Interviewer: What is the target, and where does the binder sit?

Designer: It is an Rrf2 family transcriptional regulator from Christensenella. The site is mostly helical, with nonpolar side chains flanked by charged residues and loops. Every structure here is computed, and each effect comes from a model's assessment of the predicted interface rather than from measurement.

Interviewer: The target sequence is: MKKFQTTLGYALRILYYLGKNGERLATGTEISLALGISYEYLSKVLAKLRENSMIQSEQGRDGGYRIVKGIEQISVYEVIKAIEGTLELYESPKSACKYDGEDEIVRYFNDVKKQMEVYLKEMSVKDLFSQKTYLQERADAAKSC

The starting minibinder, 63 residues long, is: MGLTREELLRLLREAGDEDIPPAMRDFLLEMVEEDGDEDVLMIAAALMDAPMRRRRRERRRRS

Modelled complex:
Amino acid sequence: MKKFQTTLGYALRILYYLGKNGERLATGTEISLALGISYEYLSKVLAKLRENSMIQSEQGRDGGYRIVKGIEQISVYEVIKAIEGTLELYESPKSACKYDGEDEIVRYFNDVKKQMEVYLKEMSVKDLFSQKTYLQERADAAKSC
Amino acid sequence: MGLTREELLRLLREAGDEDIPPAMRDFLLEMVEEDGDEDVLMIAAALMDAPMRRRRRERRRRS
């Protein structure tokens, strides 16, 4: 159930960081320092993002990395797919269903997965890090009576 | 950035069926209870917010 890898979290943060820099290139060293990631681990994540055409690298003295399109145009679903390599957001319960009701249980979880995929496809990387909307209002209300 | 694990759990437990599909709420509760990683909390919070935004949009269209 908790199947998101640490790589996914860093990928999302790298994209957000680069997207906030506008058109300015950021070096691997800059990103490593900003996010607190070892350069070796960062290089692996950057390679995955580049392979999936989410970032570009430019070589040379003034080179670095830039996002291919704005973070408002990259869905969280796309990042999950690029990093995890699968469409599974969580492991489907492979419960040892011993009964004829197995189809209904499988349908139930597939419906939840499908709904979550719809939401993740509608959610941009920008939306993910800008969650000062409805949830923030709910959290503020819960603090006071 | 802001929501703590405890705040997110409280919001999920208090969410009604009109705010979020029950199956999704139960899944998110389990995800947050099992994993307190900051990235997991961020994704769970976003998934909770998405249906609430959609339901508000639907109410505006019905008027």

How do they meet?

Designer: The binder's second helix lays A23, M24 and F27 against a target surface including Y108, V112 and M116. Its third helix runs from a salt bridge with target R13, across target F4, L120 and M123, to target Y134 and L135. This design is our first reference, and a variant replaces it only by improving on it.

Interviewer: What do you predict F27->V does to target engagement?

Designer: Probably nothing, so the reference stays. In the second helix, phenylalanine lies against target M1, Y90 and M116. Valine keeps the last two and trades M1 for V112. A few contacts elsewhere drop away, but a smaller nonpolar side chain seems adequate.

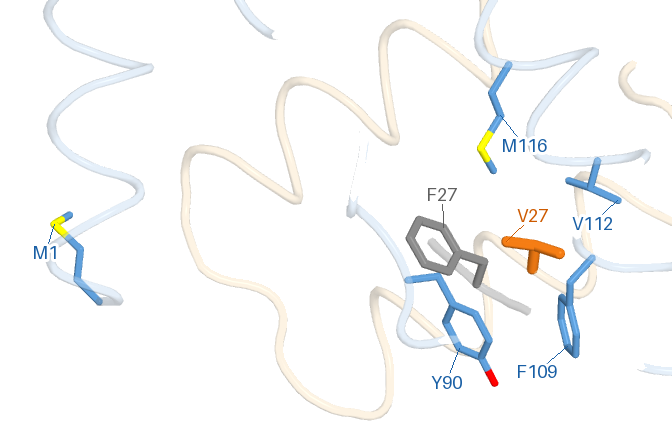
F27->V beside target M1, Y90, V112 and M116, with the old side chain gray, the new one orange and target residues blue. The close-ups each come from a single predicted structure, whose polar contacts are dashed; the text counts only contacts that most of the models share.

Interviewer: With R53->H, is binding tightened or loosened?

Designer: Neither, by the prediction, and R53 remains. This third-helix arginine only grazes target T133, and histidine finds no lasting partner, so there appears to be little to lose.

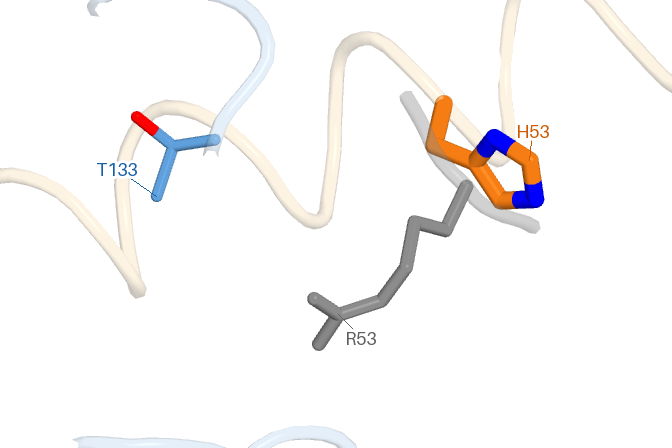
R53->H near target T133.

Interviewer: Does A23->V raise, lower or preserve binding?

Designer: It is predicted to preserve it, so alanine stays. Valine retains this second-helix position's contacts with target Y108 and V112 and adds F109, while binder F27 leaves target M1. The extra bulk fits without an evident benefit.

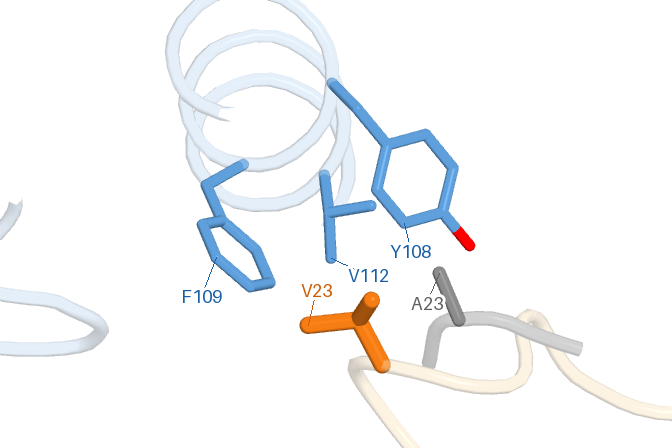
A23->V beside target Y108, F109 and V112.

Interviewer: Would the binder hold on more firmly with E30->S?

Designer: No, about as firmly in the model, and the mutation is dropped. The second-helix glutamate rests against target M1, which the shorter serine hardly reaches. That contact seems dispensable.

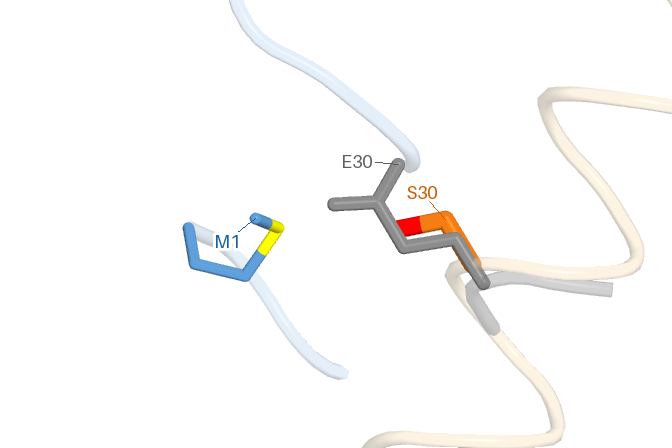
E30->S near target M1.

Interviewer: Is the D49->Q variant likely to gain or lose affinity?

Designer: Likely neither; predicted affinity holds, and D49 stays. From the third helix, aspartate touches target Y134 and L135 and hydrogen-bonds to the L135 backbone. Neutral glutamine still touches both but bonds to target Q131 instead, including its backbone. It may be an even exchange.

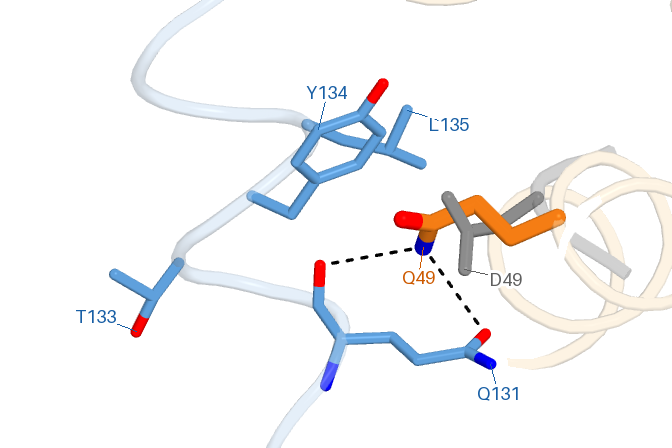
D49->Q beside target Q131, Y134 and L135.

Interviewer: Predict the consequence of L11->F/E30->L/M31->E for engagement.

Designer: Probably no change, and none is carried forward. In the first helix, L11 only brushes target L135, whereas phenylalanine lies against L135, R138 and A139. In the second, position 30 loses target M1, and position 31 goes from skimming target F4 to contacting K3. Gains and losses may cancel, but their separate effects are unknown.

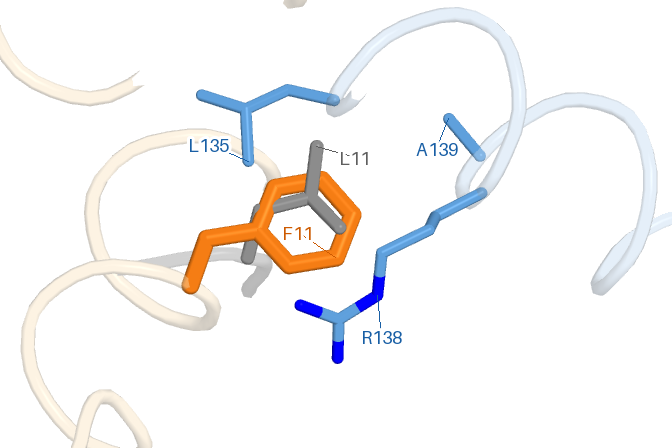
L11->F beside target L135, R138 and A139.

Interviewer: Does I43->F tighten or loosen binding?

Designer: It tightens it, by the look of the prediction, and this becomes the reference. Isoleucine in the third helix contacts target F4; phenylalanine reaches both F4 and L120. The larger ring plausibly fills this nonpolar space better, outweighing a few losses elsewhere, including binder D49's hydrogen bond to target L135.

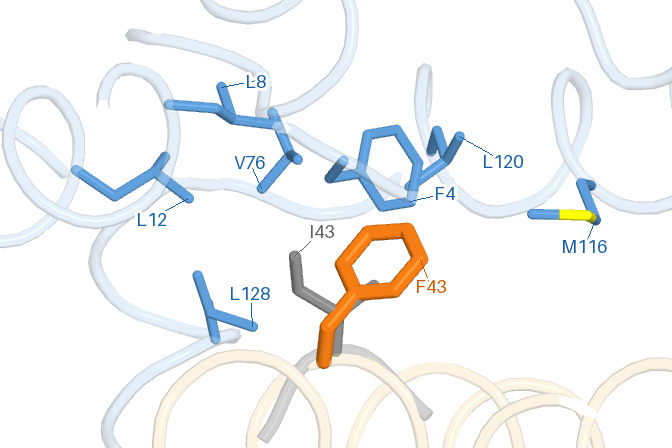
I43->F among target F4, L12, L120 and L128.

Interviewer: Does F27->Y/M31->F/P51->A raise, lower or preserve binding?

Designer: It raises predicted binding, and all three enter the reference. Tyrosine keeps the neighbours F27 has by this stage, target M1, L89, F109, V112 and M116. F31 rests against target K3, where methionine only grazes M1. In the third helix, A51 contacts target Y119 just as proline does. Removing a proline may steady that helix, and the ring at 31 may add useful packing, but no mutation can be credited alone.

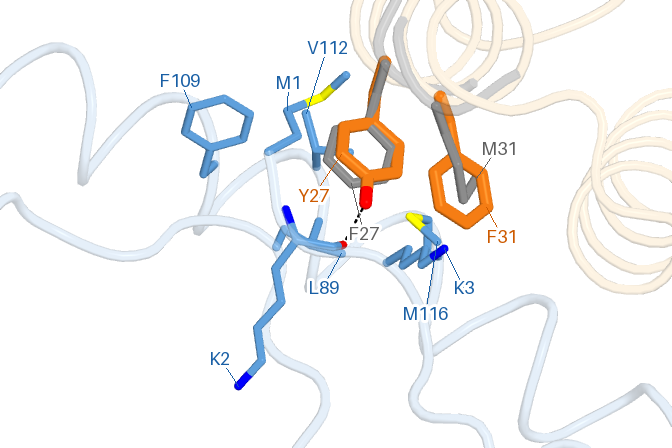
F27->Y/M31->F with target M1, K3, L89, F109, V112 and M116.

Interviewer: Would A50->V give a firmer hold?

Designer: No, the modelled hold is less firm, so alanine stays. This third-helix position sits against target Y119, and valine adds target M123, while binder E30 loses target M1. The contacts alone don't explain the decline. A beta-branched side chain may crowd the spot or suit the helix less well.

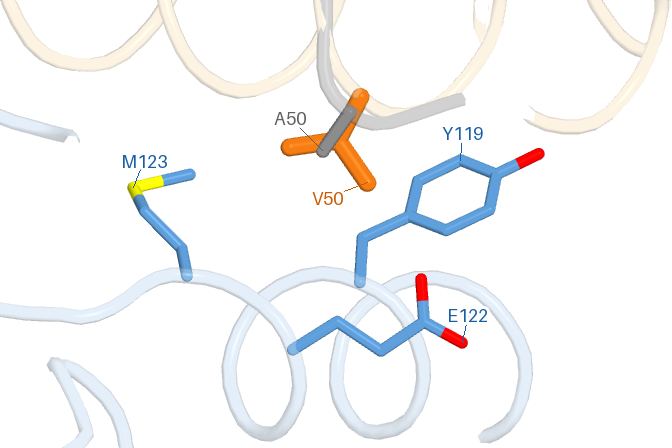
A50->V beside target Y119, E122 and M123.

Interviewer: Would you expect D39->E to gain or lose affinity?

Designer: I expect it to lose a great deal, and D39 is retained. Both acids form a salt bridge from the third helix to target R13, so charge alone cannot account for the difference. Glutamate's extra methylene may make that bridge harder to form with the helix well seated.

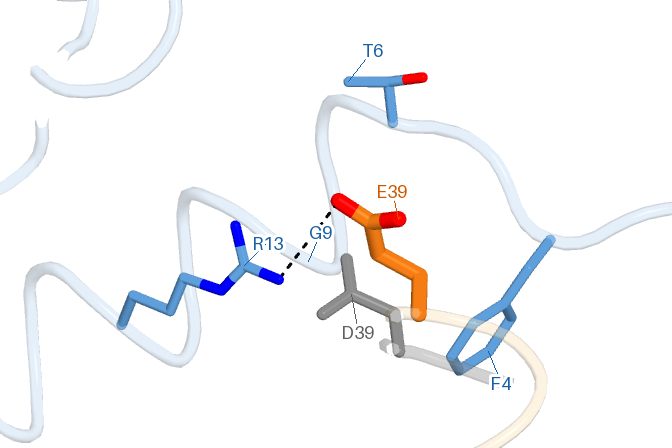
D39->E near target F4, T6, G9 and R13.

Interviewer: What is the prediction for engagement with L47->A?

Designer: Probably much weaker engagement, so leucine stays. It reaches from the middle of the third helix to target L120 and M123. With alanine, the model cannot place the binder reliably, so there are no new contacts to interpret. Presumably, trimming the leucine removes a hydrophobic anchor.

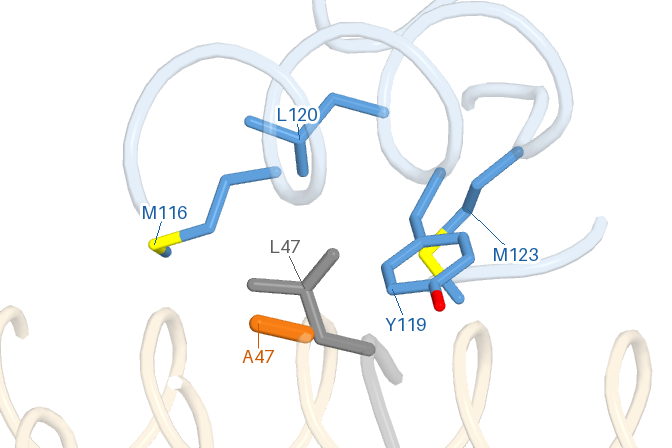
L47->A with target M116, Y119, L120 and M123.

Interviewer: With M24->F, is binding tighter or looser?

Designer: Tighter in the prediction, making this the reference. Methionine in the second helix contacts target Q115, M116 and Y119; phenylalanine keeps them and adds V112. Binder F43 also gains target L128, and binder L47 gains target M116. A rigid ring may seat this whole nonpolar cluster better than flexible methionine does.

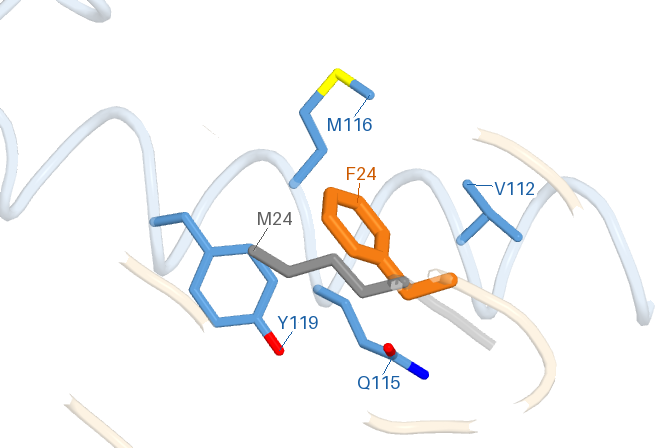
M24->F against target V112, Q115, M116 and Y119.

Interviewer: Is binding raised, lowered or preserved by A23->K?

Designer: Preserved, as computed, and the reference is unchanged. Lysine keeps alanine's contact with target Y108 and adds a salt bridge to target D111. Such a bridge may barely repay the cost of restraining lysine and displacing water. As with valine, an added contact here brings no clear gain.

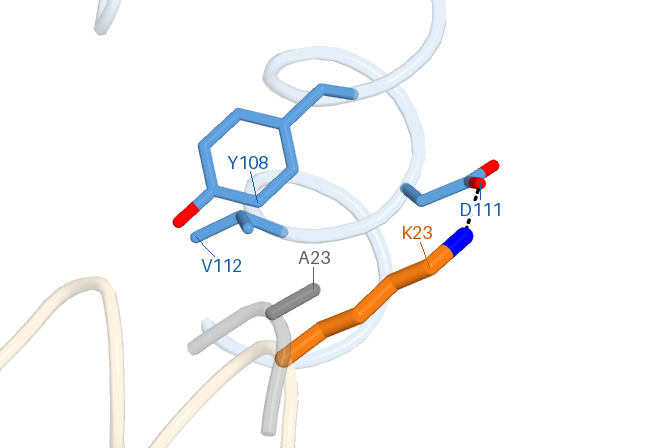
A23->K beside target Y108, D111 and V112.

Interviewer: Would the binder grip more firmly with Y27->A?

Designer: No, the predicted grip is weaker, and tyrosine stays. In the current reference it lies against target L89, V112 and M116 and hydrogen-bonds to the backbone of target Y90. Alanine merely brushes Y90 and V112. Since valine can replace phenylalanine in the starting design, the position seems to need some nonpolar bulk, though not necessarily a ring.

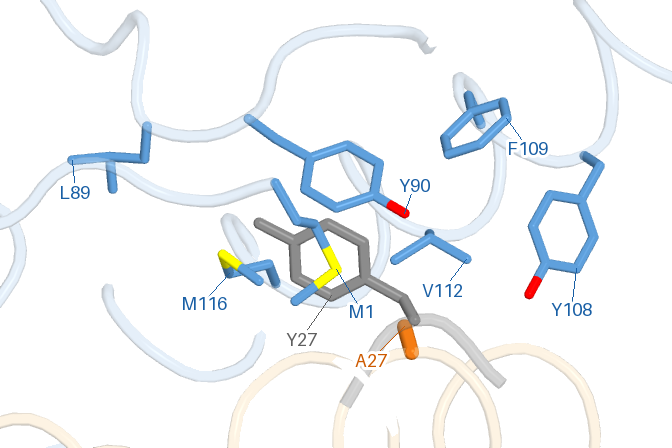
Y27->A among target L89, Y90, V112 and M116.

Interviewer: Is D26->W/D39->N/A46->R likely to gain or lose affinity?

Designer: It is predicted to lose heavily, and none is kept. The binder shifts on the target. Position 26, in the second helix, goes from grazing target Y108 to grazing M1. Neutral N39 loses the salt bridge to target R13. In the third helix, A46 contacts target M123, whereas arginine lies against target L128 and T133. The lost bridge or a bulky charge in a nonpolar patch could each hurt, but this variant cannot separate them.

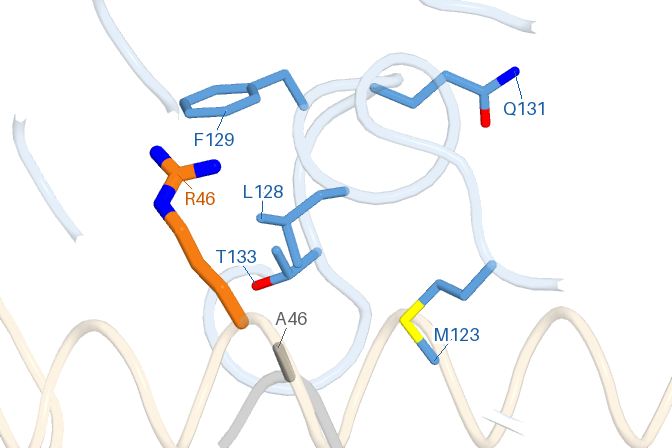
A46->R near target M123, L128 and T133.

Interviewer: What consequence do you predict for V40->I?

Designer: Probably no change in engagement, so valine remains. Neither side chain makes a persistent target contact from this third-helix position, which fits the lack of effect.

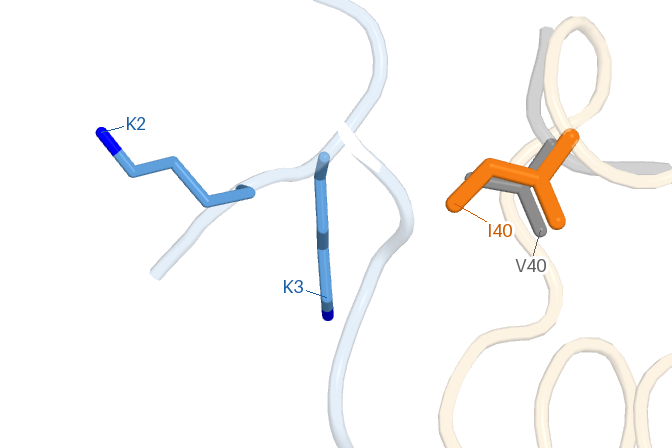
V40->I with target K2 and K3.

Interviewer: Is binding tightened or loosened with D49->E?

Designer: Tightened, going by the model, and this becomes the reference. Aspartate here touches target Y134 and hydrogen-bonds to the backbone of Y134 and L135. Glutamate keeps those bonds, adds one to the target T133 backbone, and lies along K132, T133 and Y134. Elsewhere, binder D19 gains a salt bridge to target R138. Glutamine is similarly long but gives no gain, so reach and a carboxylate may both matter, although the two mutations are made in different references.

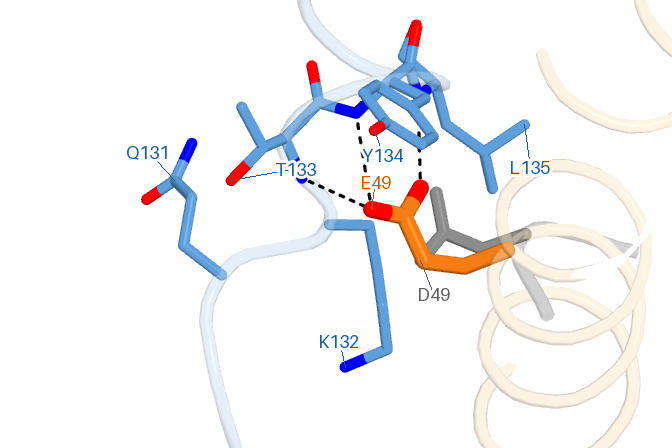
D49->E along target K132, T133, Y134 and L135.

Interviewer: Does F24->W raise, lower or preserve binding?

Designer: It lowers predicted binding sharply, so phenylalanine stays. Tryptophan keeps target Q115, M116 and Y119, even hydrogen-bonding to Q115, but loses V112. Nearby, binder Y27 loses target V112 and its hydrogen bonds with target Y90 and Y108. The double ring may be too large, disturbing its neighbour where phenylalanine fits.

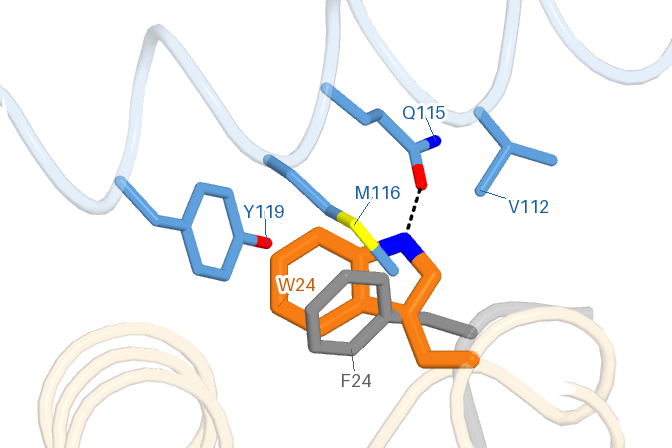
F24->W against target V112, Q115, M116 and Y119.

Interviewer: Would D35->N make the hold firmer?

Designer: No, it is expected to be about as firm, and aspartate remains. D35, in the loop between the binder's second and third helices, forms a salt bridge with target K3. Asparagine has no stable contact, suggesting that this bridge contributes little.

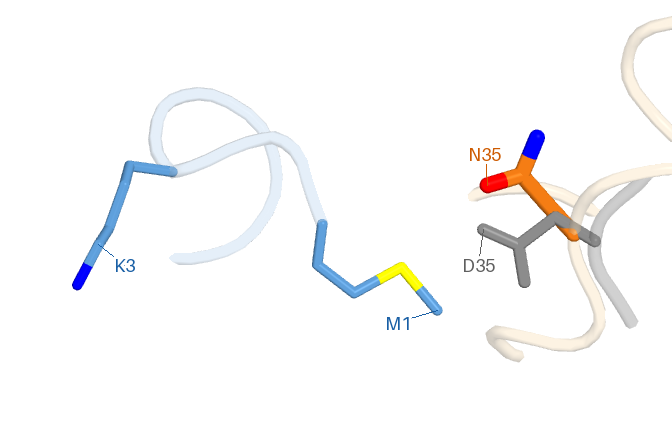
D35->N near target M1 and K3.

Interviewer: Which design comes out best overall?

Designer: The one carrying M24->F/F27->Y/M31->F/I43->F/D49->E/P51->A. It is predicted to bind far better than the start, and its interface is modelled with confidence.

Its sequence is: MGLTREELLRLLREAGDEDIPPAFRDYLLEFVEEDGDEDVLMFAAALMEAAMRRRRRERRRRS

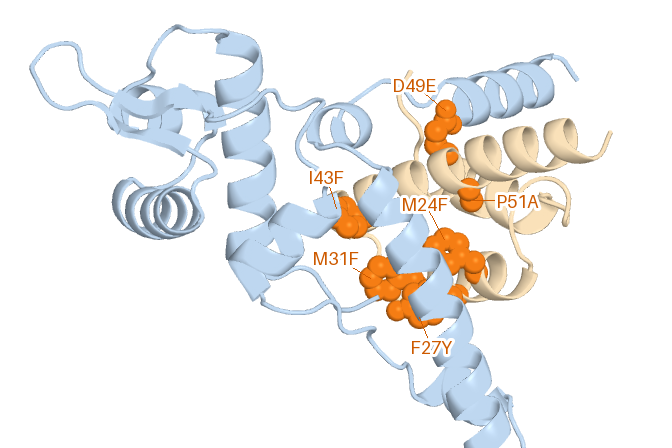
The final complex, with the target pale blue, the binder pale orange and side chains that differ from the start as orange spheres.

Interviewer: What does this target want from a binder?

Designer: The predictions favor a closely fitted nonpolar core. That means phenylalanine at binder position 24 against target V112, M116 and Y119, phenylalanine at 43 against target F4, L12 and L128, and leucine at 47 against target L120 and M123. Binder position 27 does better with more bulk than alanine, though Y27, F31 and A51 are supported as an improvement only together.

Around that core, they favor acids of particular lengths: aspartate at binder position 39 facing target R13, and glutamate at 49 along the target backbone from T133 to L135. The single mutations at binder positions 23, 30, 35, 40 and 53 make little difference, even when a salt bridge comes or goes.

They disfavor cutting binder positions 27 or 47 down to alanine, and enlarging 24 to tryptophan, 39 to glutamate or 50 to valine. The combination D26->W/D39->N/A46->R is also one to avoid. On this surface, the fit of a side chain appears to matter more than simply adding contacts.